The target is Cytoglobin-1, and its sequence, which may be one domain of the protein, is: MERKQGEVDHLERSRPLTDKERVMIQDSWAKVYQNCDDAGVAILVRLFVNFPSSKQYFSQFKHIEDAEELEKSSQLRKHARRVMNAINTLVESLDNSDKVSSVLNAVGKAHAIRHKVDPVYFKILSGVILEVLGEAYPQVMTAEVASAWTNLLAILCCSIKAVYEELGWPHLSNSTS
The starting binder, a 63-residue minibinder, is: NDDDDDDSESKREWLEEVIKAVKDFMLGLFKGDEEITKEDLKFIIELLSEDPIFKAILKALLN

A model of the two together, with the target as the first chain:
């Protein structure tokens, strides 16, 4: 009985981006970010519809079951801008690996300690981002560009996984009061 | 203070950009709330104060 190849390892291993990959990510993102509100909404709606357990971390949306109600929500659109702003911040930091390292380390710790988010959801969100960007921007997200984005998101997921392992997830040291 | 060179301003900008980036990720990923609270900001600063890179840059700026 064979497993499906390729899907298991998309975001499980990472290595540094090449200079070419970084430029492709920055160039493609510049085109996407100029008018990305609809893509951001599509990301959140697909996340919540296809992975409804992810809604547990979004107090404003966890009671909304209907995709059309989600799509019409001004609160969801506002949060979608925040998702796209977070991606933008990551892309702007790519020229400075020390900055990326500090940001992802702190982000991982905050989500593990304060929000107690299962790290699998970063992989799930990353997959949804790739799907929606490829659908919304097909002329920008060529196969090579999409591969570069996959490698960036693998860096994010692996960095967060490493932080979670250091903290002993799910059995965190509970010294904070 | 009398050494207002580009290196000190660059270090300050680096620190501010990291803090902003962590705030943006907390607002944009799995938070659910509309705003960063003062308690959230204090927590972010506490986390970053233990980060070796952040700490080293802050120390260099203050010297």
């Amino acid at each position: 009985m064979e497993r499906k190849q390729g899907e298991v390892d998309h975001l499980e291993r990472s290595r540094p981006l090449t200079d070419k990959e970084r430029v492709m990510i920055q160039d493609s993102w510049a085109k996407v970010y100029q008018n990305c509100d609809d893509a951001g909404v599509a990301i959140l709606v697909r996340l919540f519809v296809n992975f409804p357990s992810s809604k547990q971390y979004f107090s404003q949306f966890k009671h909304i079951e209907d995709a059309e109600e989600l799509e019409k929500s001004s609160q969801l659109r506002k949060h979608a801008r925040r998702v796209m702003n977070a991606i933008n911040t990551l892309v702007e930091s790519l020229d400075n690996s020390d900055k990326v390292s500090s940001v992802l380390n702190a982000v991982g710790k905050a989500h593990a300690i304060r929000h107690k988010v299962d790290p699998v959801y970063f992989k799930i969100l990353s997959g949804v981002i790739l799907e929606v960007l490829g659908e919304a921007y097909p002329q920008v997200m060529t196969a090579e560009v999409a591969s570069a984005w996959t490698n960036l998101l693998a860096i994010l997921c692996c960095s967060i996984k490493a932080v979670y392992e250091e903290l002993g997830w799910p059995h965190l040291s509970n010294s904070t009061s | 203070n009398d050494d207002d060179d580009d290196d000190s301003e660059s270090k300050r900008e680096w620190l501010e950009e990291v803090i902003k980036a962590v705030k943006d990720f907390m607002l944009g990923l799995f938070k659910g709330d509309e705003e960063i609270t003062k308690e959230d900001l204090k927590f972010i600063i506490e986390l970053l104060s233990e980060d070796p890179i952040f700490k080293a840059i802050l120390k260099a700026l203050l010297n």
Every structure described here was generated by a model, and every effect on binding was predicted by scoring those modelled interfaces; nothing was measured.

The first variant carried one replacement, glutamate 35 to threonine. Glu35 sat in the loop after the binder's first helix and made only loose contact with the target's Arg82. The replacement left the binder a predicted equal of the starting design, which stayed the running best. Thr35 had no lasting contact with the target. The likely reason is that little was at stake at a position so lightly engaged.

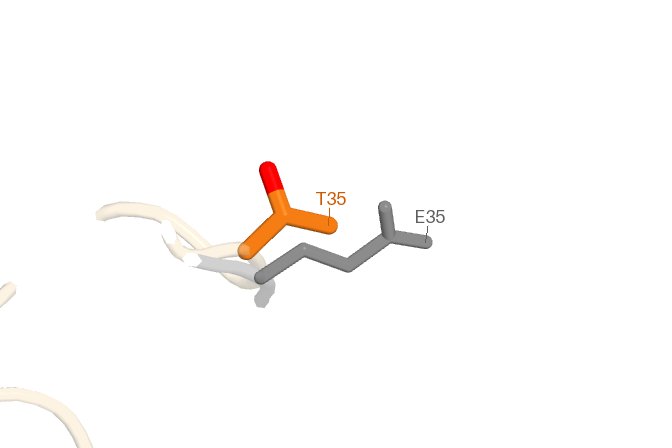
Glutamate 35 to threonine, old side chain in gray and new one in orange; target residues would be blue, but none lies close enough to be drawn. Here and below, any dashes link polar atoms that lie close in one sampled model; the text goes by what most predictions agree on, which may be fewer bonds.

The next variant was glycine 28 to leucine. Gly28 lay near the end of helix 1, where its backbone hydrogen-bonded to the target's His79. Under this variant, interaction with the target was predicted to be disfavoured, and the running best was kept. The backbone bond survived, and Leu28 added contacts with the target's Val83 and Leu125. Its neighbours shifted, however: Phe25 lost Val103, Leu29 exchanged His111 for Phe58, and Phe30 exchanged Phe58 for His115. The added bulk probably disturbed residues that were already well placed.

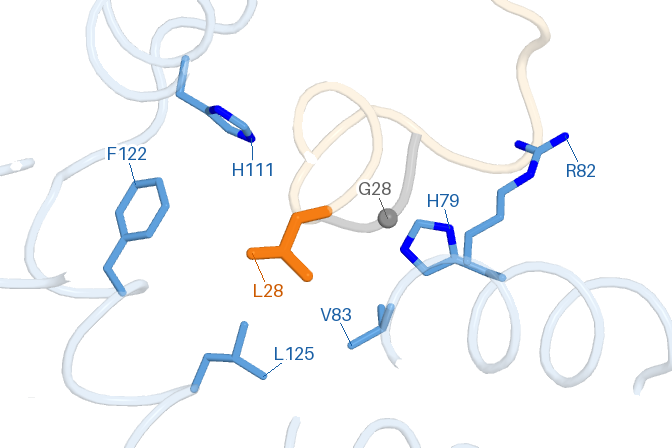
Glycine 28 to leucine, with the target's His79, Arg82, Val83, His111, Phe122 and Leu125.

Phenylalanine 25 to tyrosine came next. Phe25, on helix 1, was buried among the target's Ala86, Leu90, Val103, Val107 and Leu156. With tyrosine there, the complex was predicted to be far less stable, so the running best did not change. The model gave no dependable placement for Tyr25, and its contacts cannot be read. An inference from the old surroundings is that the added hydroxyl group suited such an apolar pocket poorly.

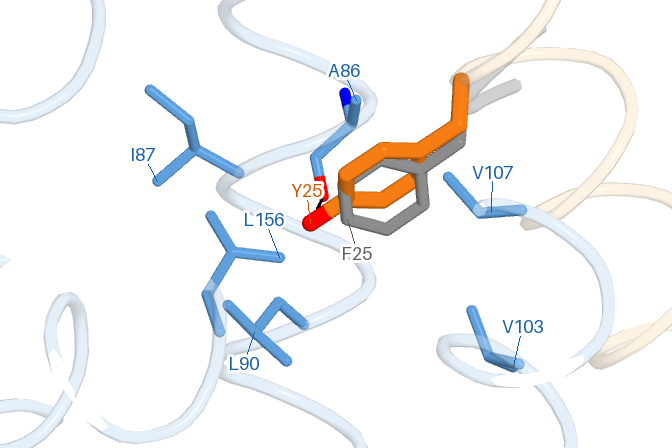
Phenylalanine 25 to tyrosine, with the target's Ala86, Ile87, Leu90, Val103, Val107 and Leu156.

In the following variant, aspartate 51 became arginine. Asp51 sat in the loop between helices 2 and 3, hydrogen-bonded to the target's Ser102 and Asn105 and resting against Ser102. With the running best as the baseline, this replacement sharply lowered predicted affinity for the target and was not adopted. No reliable position emerged for Arg51. A long, positively charged side chain probably could not stand in for a short, negatively charged one in this polar spot.

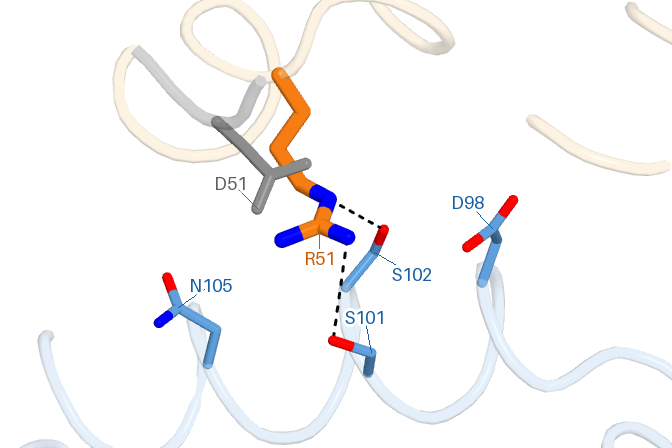
Aspartate 51 to arginine, with the target's Asp98, Ser101, Ser102 and Asn105.

Four replacements were then made together: valine 18 to alanine, alanine 21 to proline, phenylalanine 30 to glycine and leucine 47 to phenylalanine. On helix 1, Val18 touched the target's Lys99 and Val103, while Ala21 touched Thr89 and Val103. Phe30, in the following loop, had the broadest contact of all, spanning Tyr57, Phe58, His111, Val117, Tyr121, Phe122 and Leu125. Leu47, on helix 2, lay against Lys109 and Ala110. When the four were introduced, the modelled complex was much weaker, and the running best stood. The new contacts were too uncertain to interpret, and the four effects cannot be separated. Proline tends to disrupt a helix, so the replacement at 21 is one plausible contributor.

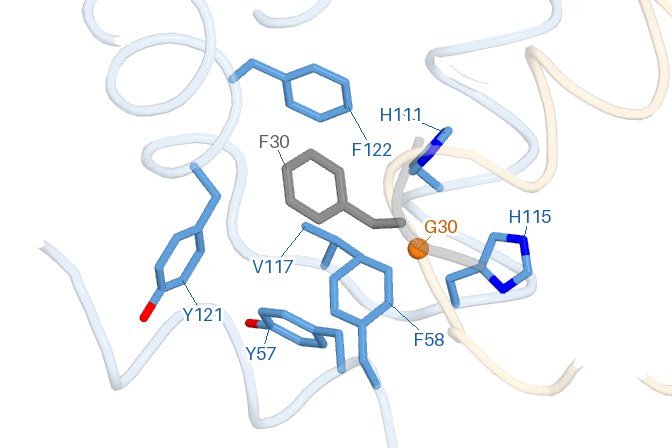
Phenylalanine 30 to glycine, with the target's Tyr57, Phe58, His111, His115, Val117, Tyr121 and Phe122.

Another combined variant took valine 18 to isoleucine, leucine 29 to phenylalanine, glutamate 34 to glycine and lysine 42 to glutamate. Val18 had the contacts just described. Leu29, in the loop, lay against the target's His111 and Phe122; Glu34 formed a salt bridge with Lys78 and a backbone hydrogen bond to Arg82; Lys42, on helix 2, had no lasting contact. Set against the running best, the variant was found far inferior in predicted binding, and it was dropped. Its interface could not be modelled with confidence. Glycine at 34 removed a charge that had been paired with the target, which may have contributed, though nothing here isolates it.

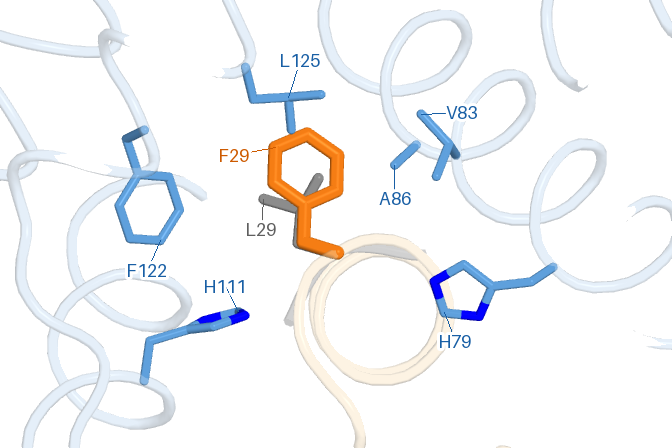
Leucine 29 to phenylalanine, with the target's His79, Val83, Ala86, His111, Phe122 and Leu125.

Leucine 27 to asparagine was a single replacement on helix 1, where Leu27 rested against the target's Arg82. It left the binder a far weaker one by prediction, and the running best was retained. Asn27 only grazed His79 and Arg82. Farther away, Trp14 lost its contact with Asp98, and Asp51 lost both its hydrogen bond to Ser102 and its packing there. A polar side chain was probably a poor substitute for an apolar one at this position, although that alone does not explain the distant losses.

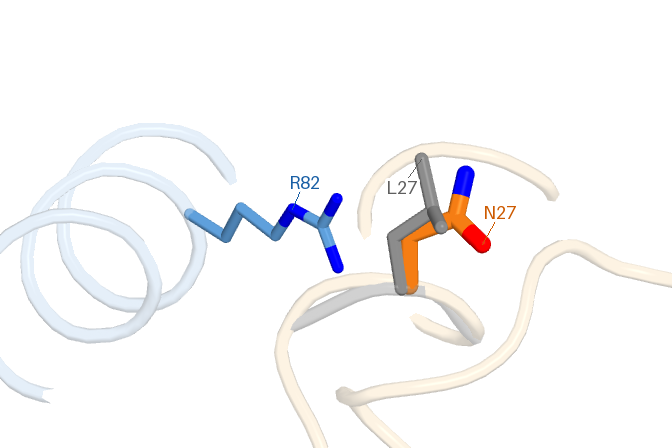
Leucine 27 to asparagine, with the target's Arg82.

The next variant combined phenylalanine 25 to methionine, glycine 28 to asparagine, phenylalanine 30 to serine and aspartate 33 to glutamine. Phe25 and Phe30 held the broad apolar contacts already described, and Gly28 its backbone bond to His79. Asp33, in the loop, made a backbone hydrogen bond to the target's Arg82. Under this variant, interaction with the target was predicted to be strongly disfavoured, and the running best was unchanged. Both backbone bonds remained, but Met25 reached only Ala86 and Val107, and Ser30 merely brushed Tyr57 and His115. Leu29 exchanged Phe122 for Phe58, and Lys31 lost His115. The loss of apolar contact at 25 and 30 is the likeliest explanation, without showing which mattered more.

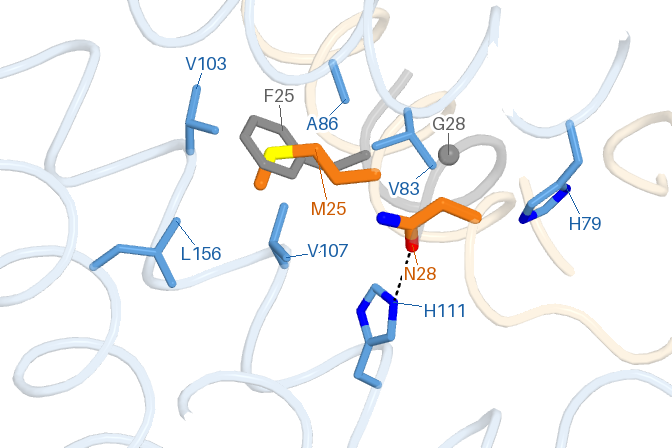
Phenylalanine 25 to methionine and glycine 28 to asparagine, with the target's His79, Val83, Ala86, Val103, Val107, His111 and Leu156.

Glycine 32 to glutamine altered the same loop, where Gly32 made a backbone hydrogen bond to the target's Gln60. With glutamine in place, the complex was predicted to be about as stable as before, and the running best was kept. That bond was gone, but Gln32 lay loosely near Gln56, Tyr57, Ser59 and Gln60. These slight contacts of a longer side chain may have offset the loss.

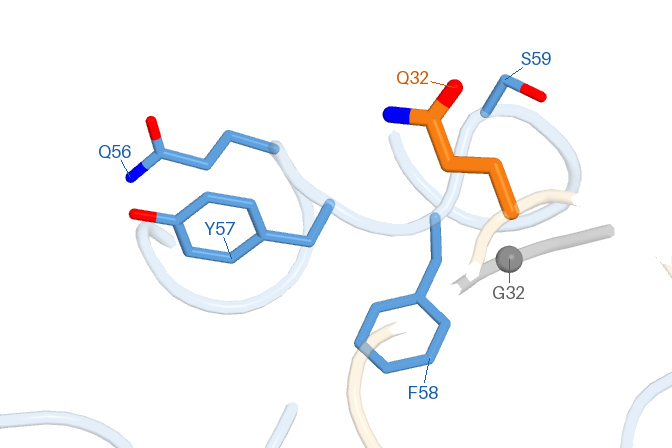
Glycine 32 to glutamine, with the target's Gln56, Tyr57, Phe58 and Ser59.

Four replacements followed together: glutamate 17 to histidine, lysine 31 to alanine, leucine 47 to methionine and leucine 48 to alanine. Glu17, on helix 1, formed a salt bridge with the target's Lys99. Lys31 touched His115, Leu47 touched Lys109 and Ala110, and Leu48, also on helix 2, touched Ala106. Relative to the running best, the set greatly lowered predicted affinity and was set aside. His17 moved to Glu92, Ala31 still met His115, Met47 met Ile113, and Ala48 had no lasting contact. Leu29 gained Val83, Asp51 a salt bridge with Lys109, and Phe54 gained Ala106, while Trp14 lost Asp98, Val22 lost Val107 and Phe25 lost Leu90. The broken charge pair at 17 may have contributed, but the set does not isolate it.

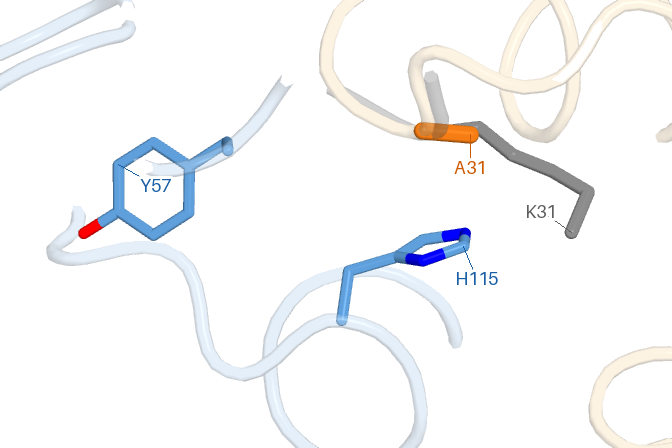
Lysine 31 to alanine, with the target's Tyr57 and His115.

The next set was valine 22 to isoleucine, leucine 29 to arginine, aspartate 33 to asparagine and phenylalanine 43 to leucine. Val22, on helix 1, lay against the target's Val103, Ala106 and Val107. Phe43, on helix 2, covered Ala110, Ile113 and Arg114. Leu29 and Asp33 had the loop contacts given earlier. When the set was introduced, the modelled complex became much weaker, and the running best remained. No trustworthy contacts were produced. Arginine 29 would have brought a charge to a largely apolar, aromatic site, a possible but unisolated cause.

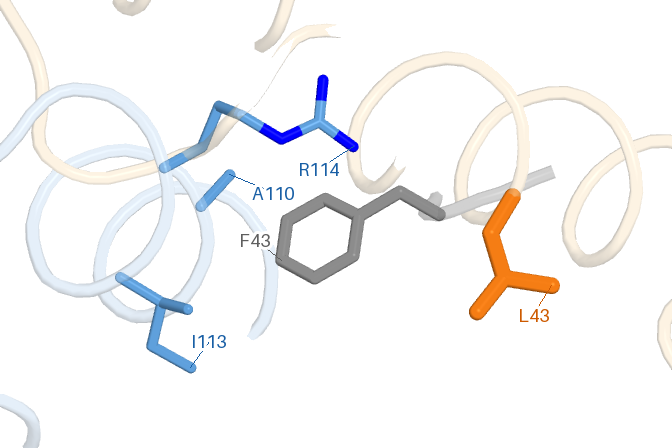
Phenylalanine 43 to leucine, with the variant laid onto the earlier design's pose and the target's Ala110, Ile113 and Arg114.

Leucine 48 to tyrosine was tested alone. Leu48 faced the target's Ala106 from helix 2. Set against the running best, the variant was found far inferior in predicted binding and was not taken up. Where Tyr48 would settle remained unclear. The larger, more polar ring probably did not fit where leucine had met a small alanine.

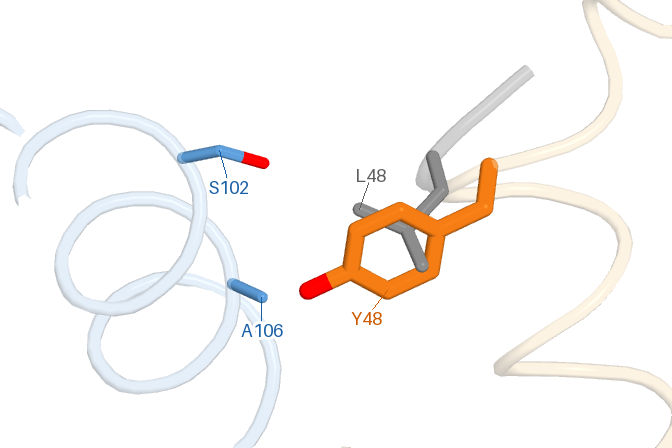
Leucine 48 to tyrosine, with the target's Ser102 and Ala106.

Aspartate 33 to glutamine then appeared by itself. Asp33 touched the target through its backbone bond to Arg82. The replacement left the binder a stronger one by prediction, and it was carried forward as the new running best. Gln33 kept the same backbone bond, while Val22 lost Val107 and Asp24 lost a hydrogen bond to Thr89. These contacts do not explain the gain. The result does suggest that glutamine 33 was not what harmed the earlier set containing it.

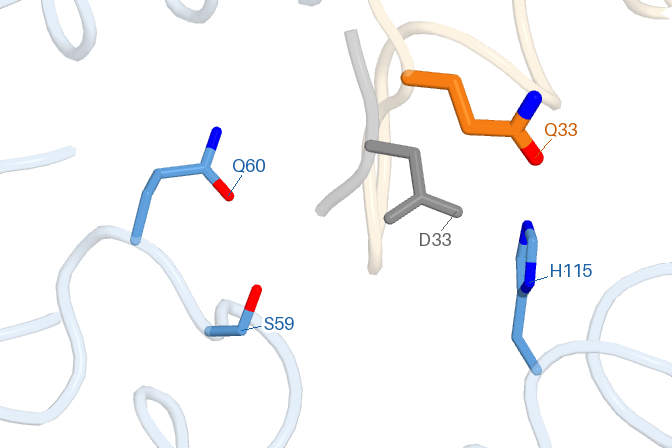
Aspartate 33 to glutamine, with the target's Ser59, Gln60 and His115.

Built on that design, the next variant took glutamate 17 to lysine, lysine 20 to isoleucine, leucine 29 to tyrosine and lysine 31 to arginine. Glu17 still paired with the target's Lys99, and Lys20, on helix 1, lightly touched Thr89. Leu29 now met only Phe122, while Lys31 met His115 and shared a backbone hydrogen bond with Tyr57. Under this variant, interaction with the target was predicted to be strongly disfavoured, and the running best was kept. The new contacts could not be assigned. Lysine 17 would have set like charges near each other at Lys99, a plausible part of the loss.

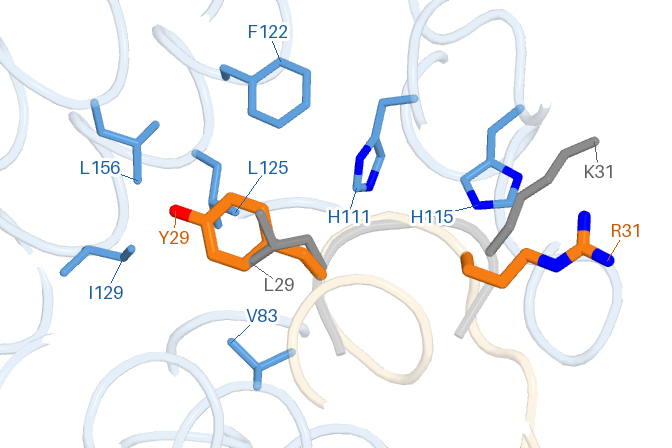
Leucine 29 to tyrosine and lysine 31 to arginine, with the target's Val83, His111, His115, Phe122, Leu125, Ile129 and Leu156.

Aspartate 24 to leucine, leucine 29 to glutamate, phenylalanine 30 to methionine and lysine 31 to methionine were then combined. Asp24, on helix 1, lay against the target's Thr89; the three loop residues had the contacts already given, Phe30 still the broadest. With all four in place, the complex was predicted to be far less stable, so the running best stood. The modelled interface was again too uncertain to read. Glutamate 29 would have placed a charge beside the aromatic Phe122, which may have counted against it, but the four were not separated.

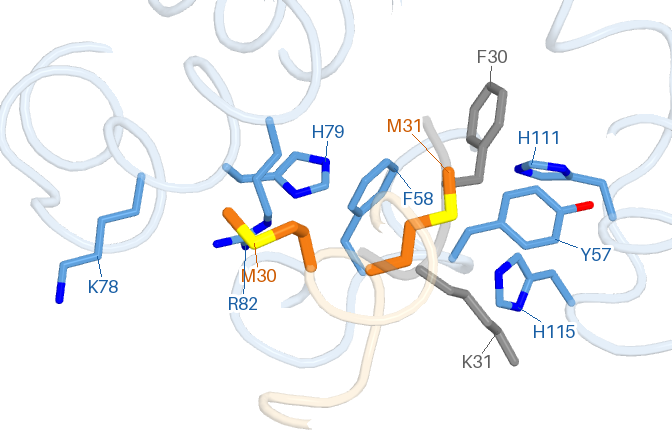
Phenylalanine 30 to methionine and lysine 31 to methionine, with the variant laid onto the earlier design's pose and the target's Tyr57, Phe58, Lys78, His79, Arg82, His111 and His115.

Aspartate 24 to asparagine followed alone, at the position facing the target's Thr89. It kept predicted affinity roughly at baseline, and the running best did not change. Asn24 stayed against Thr89 and also met Ala86. The two side chains are similar in size, and the negative charge apparently counted for little here.

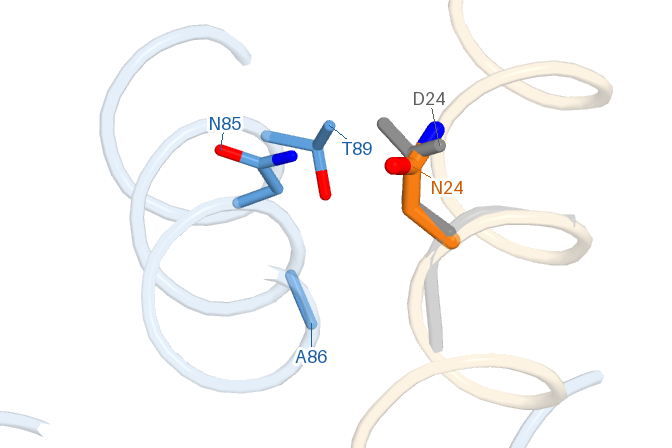
Aspartate 24 to asparagine, with the target's Asn85, Ala86 and Thr89.

The next variant joined valine 18 to threonine, leucine 29 to phenylalanine, lysine 31 to serine and glutamate 34 to aspartate. Val18 touched the target's Lys99 and Val103, Leu29 touched Phe122, Lys31 had its His115 contact and Tyr57 backbone bond, and Glu34 only skimmed Arg82. When the four were introduced, the modelled complex was tighter, and the variant became the running best. Thr18 kept only Val103, and Ser31 had only loose contacts. Phe29 reached Ala86, Ile87, His111, Phe122 and Leu125 and gained a backbone hydrogen bond to His111. Asp34 formed a salt bridge and a backbone hydrogen bond with Arg82. Val22 regained Val107, while Phe30 lost His111 and Glu39 lost a backbone bond to Arg114. The wider aromatic contact at 29 probably helped, but the credit cannot be divided, and the same replacement had also appeared in a much weaker set.

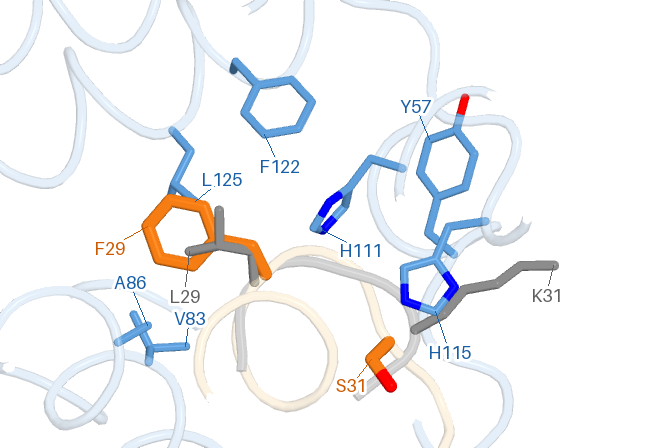
Leucine 29 to phenylalanine and lysine 31 to serine, with the target's Tyr57, Val83, Ala86, His111, His115, Phe122 and Leu125.

On this design, tryptophan 14 to tyrosine, phenylalanine 43 to valine, leucine 47 to glutamine and aspartate 51 to threonine were made together. Trp14, on helix 1, hydrogen-bonded to the target's Asn96 and lay against Asp98 and Lys99. Phe43 and Leu47 had their earlier helix 2 contacts, and Asp51 its bond to Ser102. Set against the running best, the variant was found far inferior in predicted binding, and it was not adopted. Tyr14 kept only Lys99, including a hydrogen bond to its backbone; Val43 lost Ile113; Gln47 bonded to Lys109 but lost Ala110; and Thr51 had no lasting contact. Thr18, Asp24 and Met26 also lost contacts, against small gains by Phe25, Met26 and Glu39. Reduced apolar contact is a likely contributor, though no single replacement can be blamed.

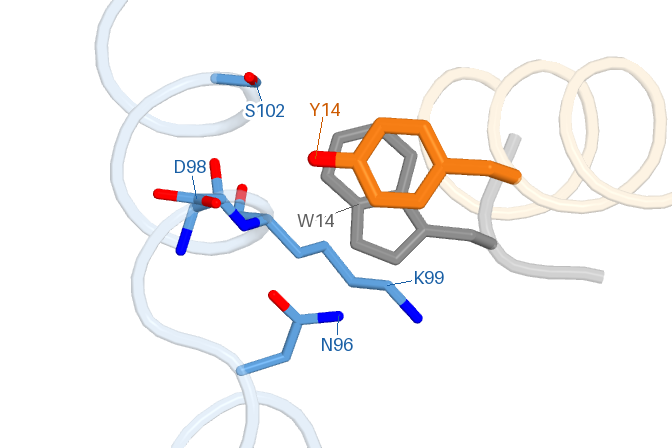
Tryptophan 14 to tyrosine, with the target's Asn96, Asp98, Lys99 and Ser102.

The overall best was therefore the running best before that variant, predicted to bind far better than the starting design. It carried threonine 18, phenylalanine 29, serine 31, glutamine 33 and aspartate 34: NDDDDDDSESKREWLEETIKAVKDFMLGFFSGQDEITKEDLKFIIELLSEDPIFKAILKALLN

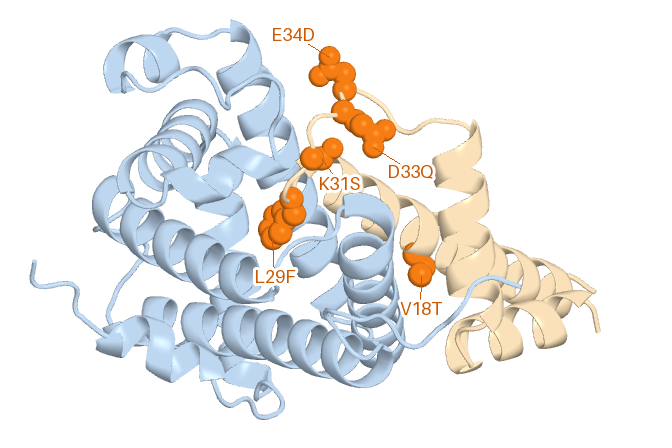
The whole final complex, with the target in pale blue, the binder in pale orange and the side chains that differ from the start as orange spheres.

For this target, the predictions favored an apolar core with charged and polar contacts around it. Position 25 wanted phenylalanine: tyrosine alone was predicted to be very costly, and methionine appeared only in a much weaker set. Phenylalanine 30 looked similarly valuable, since glycine, serine and methionine all occurred in failing sets, but it was never tested alone. Position 27 favored leucine over asparagine, and position 48 favored leucine over tyrosine. Phenylalanine 43 and leucine 47 made apolar contacts worth keeping, with less certainty because their replacements always came in company.

At position 29, phenylalanine gave the broadest contact, yet it appeared in both a stronger and a much weaker set, so its value depended on its partners or was masked by them. Tyrosine, arginine and glutamate there appeared only in losing sets. At the edges, the predictions favored an acid at 17 facing the target's Lys99, aspartate at 51 near Ser102, and, more tentatively, aspartate at 34 facing Arg82 and tryptophan at 14 beside Asp98 and Lys99. Arginine at 51 is best avoided.

Glycine 28 should stay small, as leucine there was predicted to weaken binding. Glutamine 33 is worth keeping, although its benefit remains unexplained. Positions 24, 32 and 35 tolerated the single replacements tried, asparagine, glutamine and threonine, and so offer some freedom for other design needs.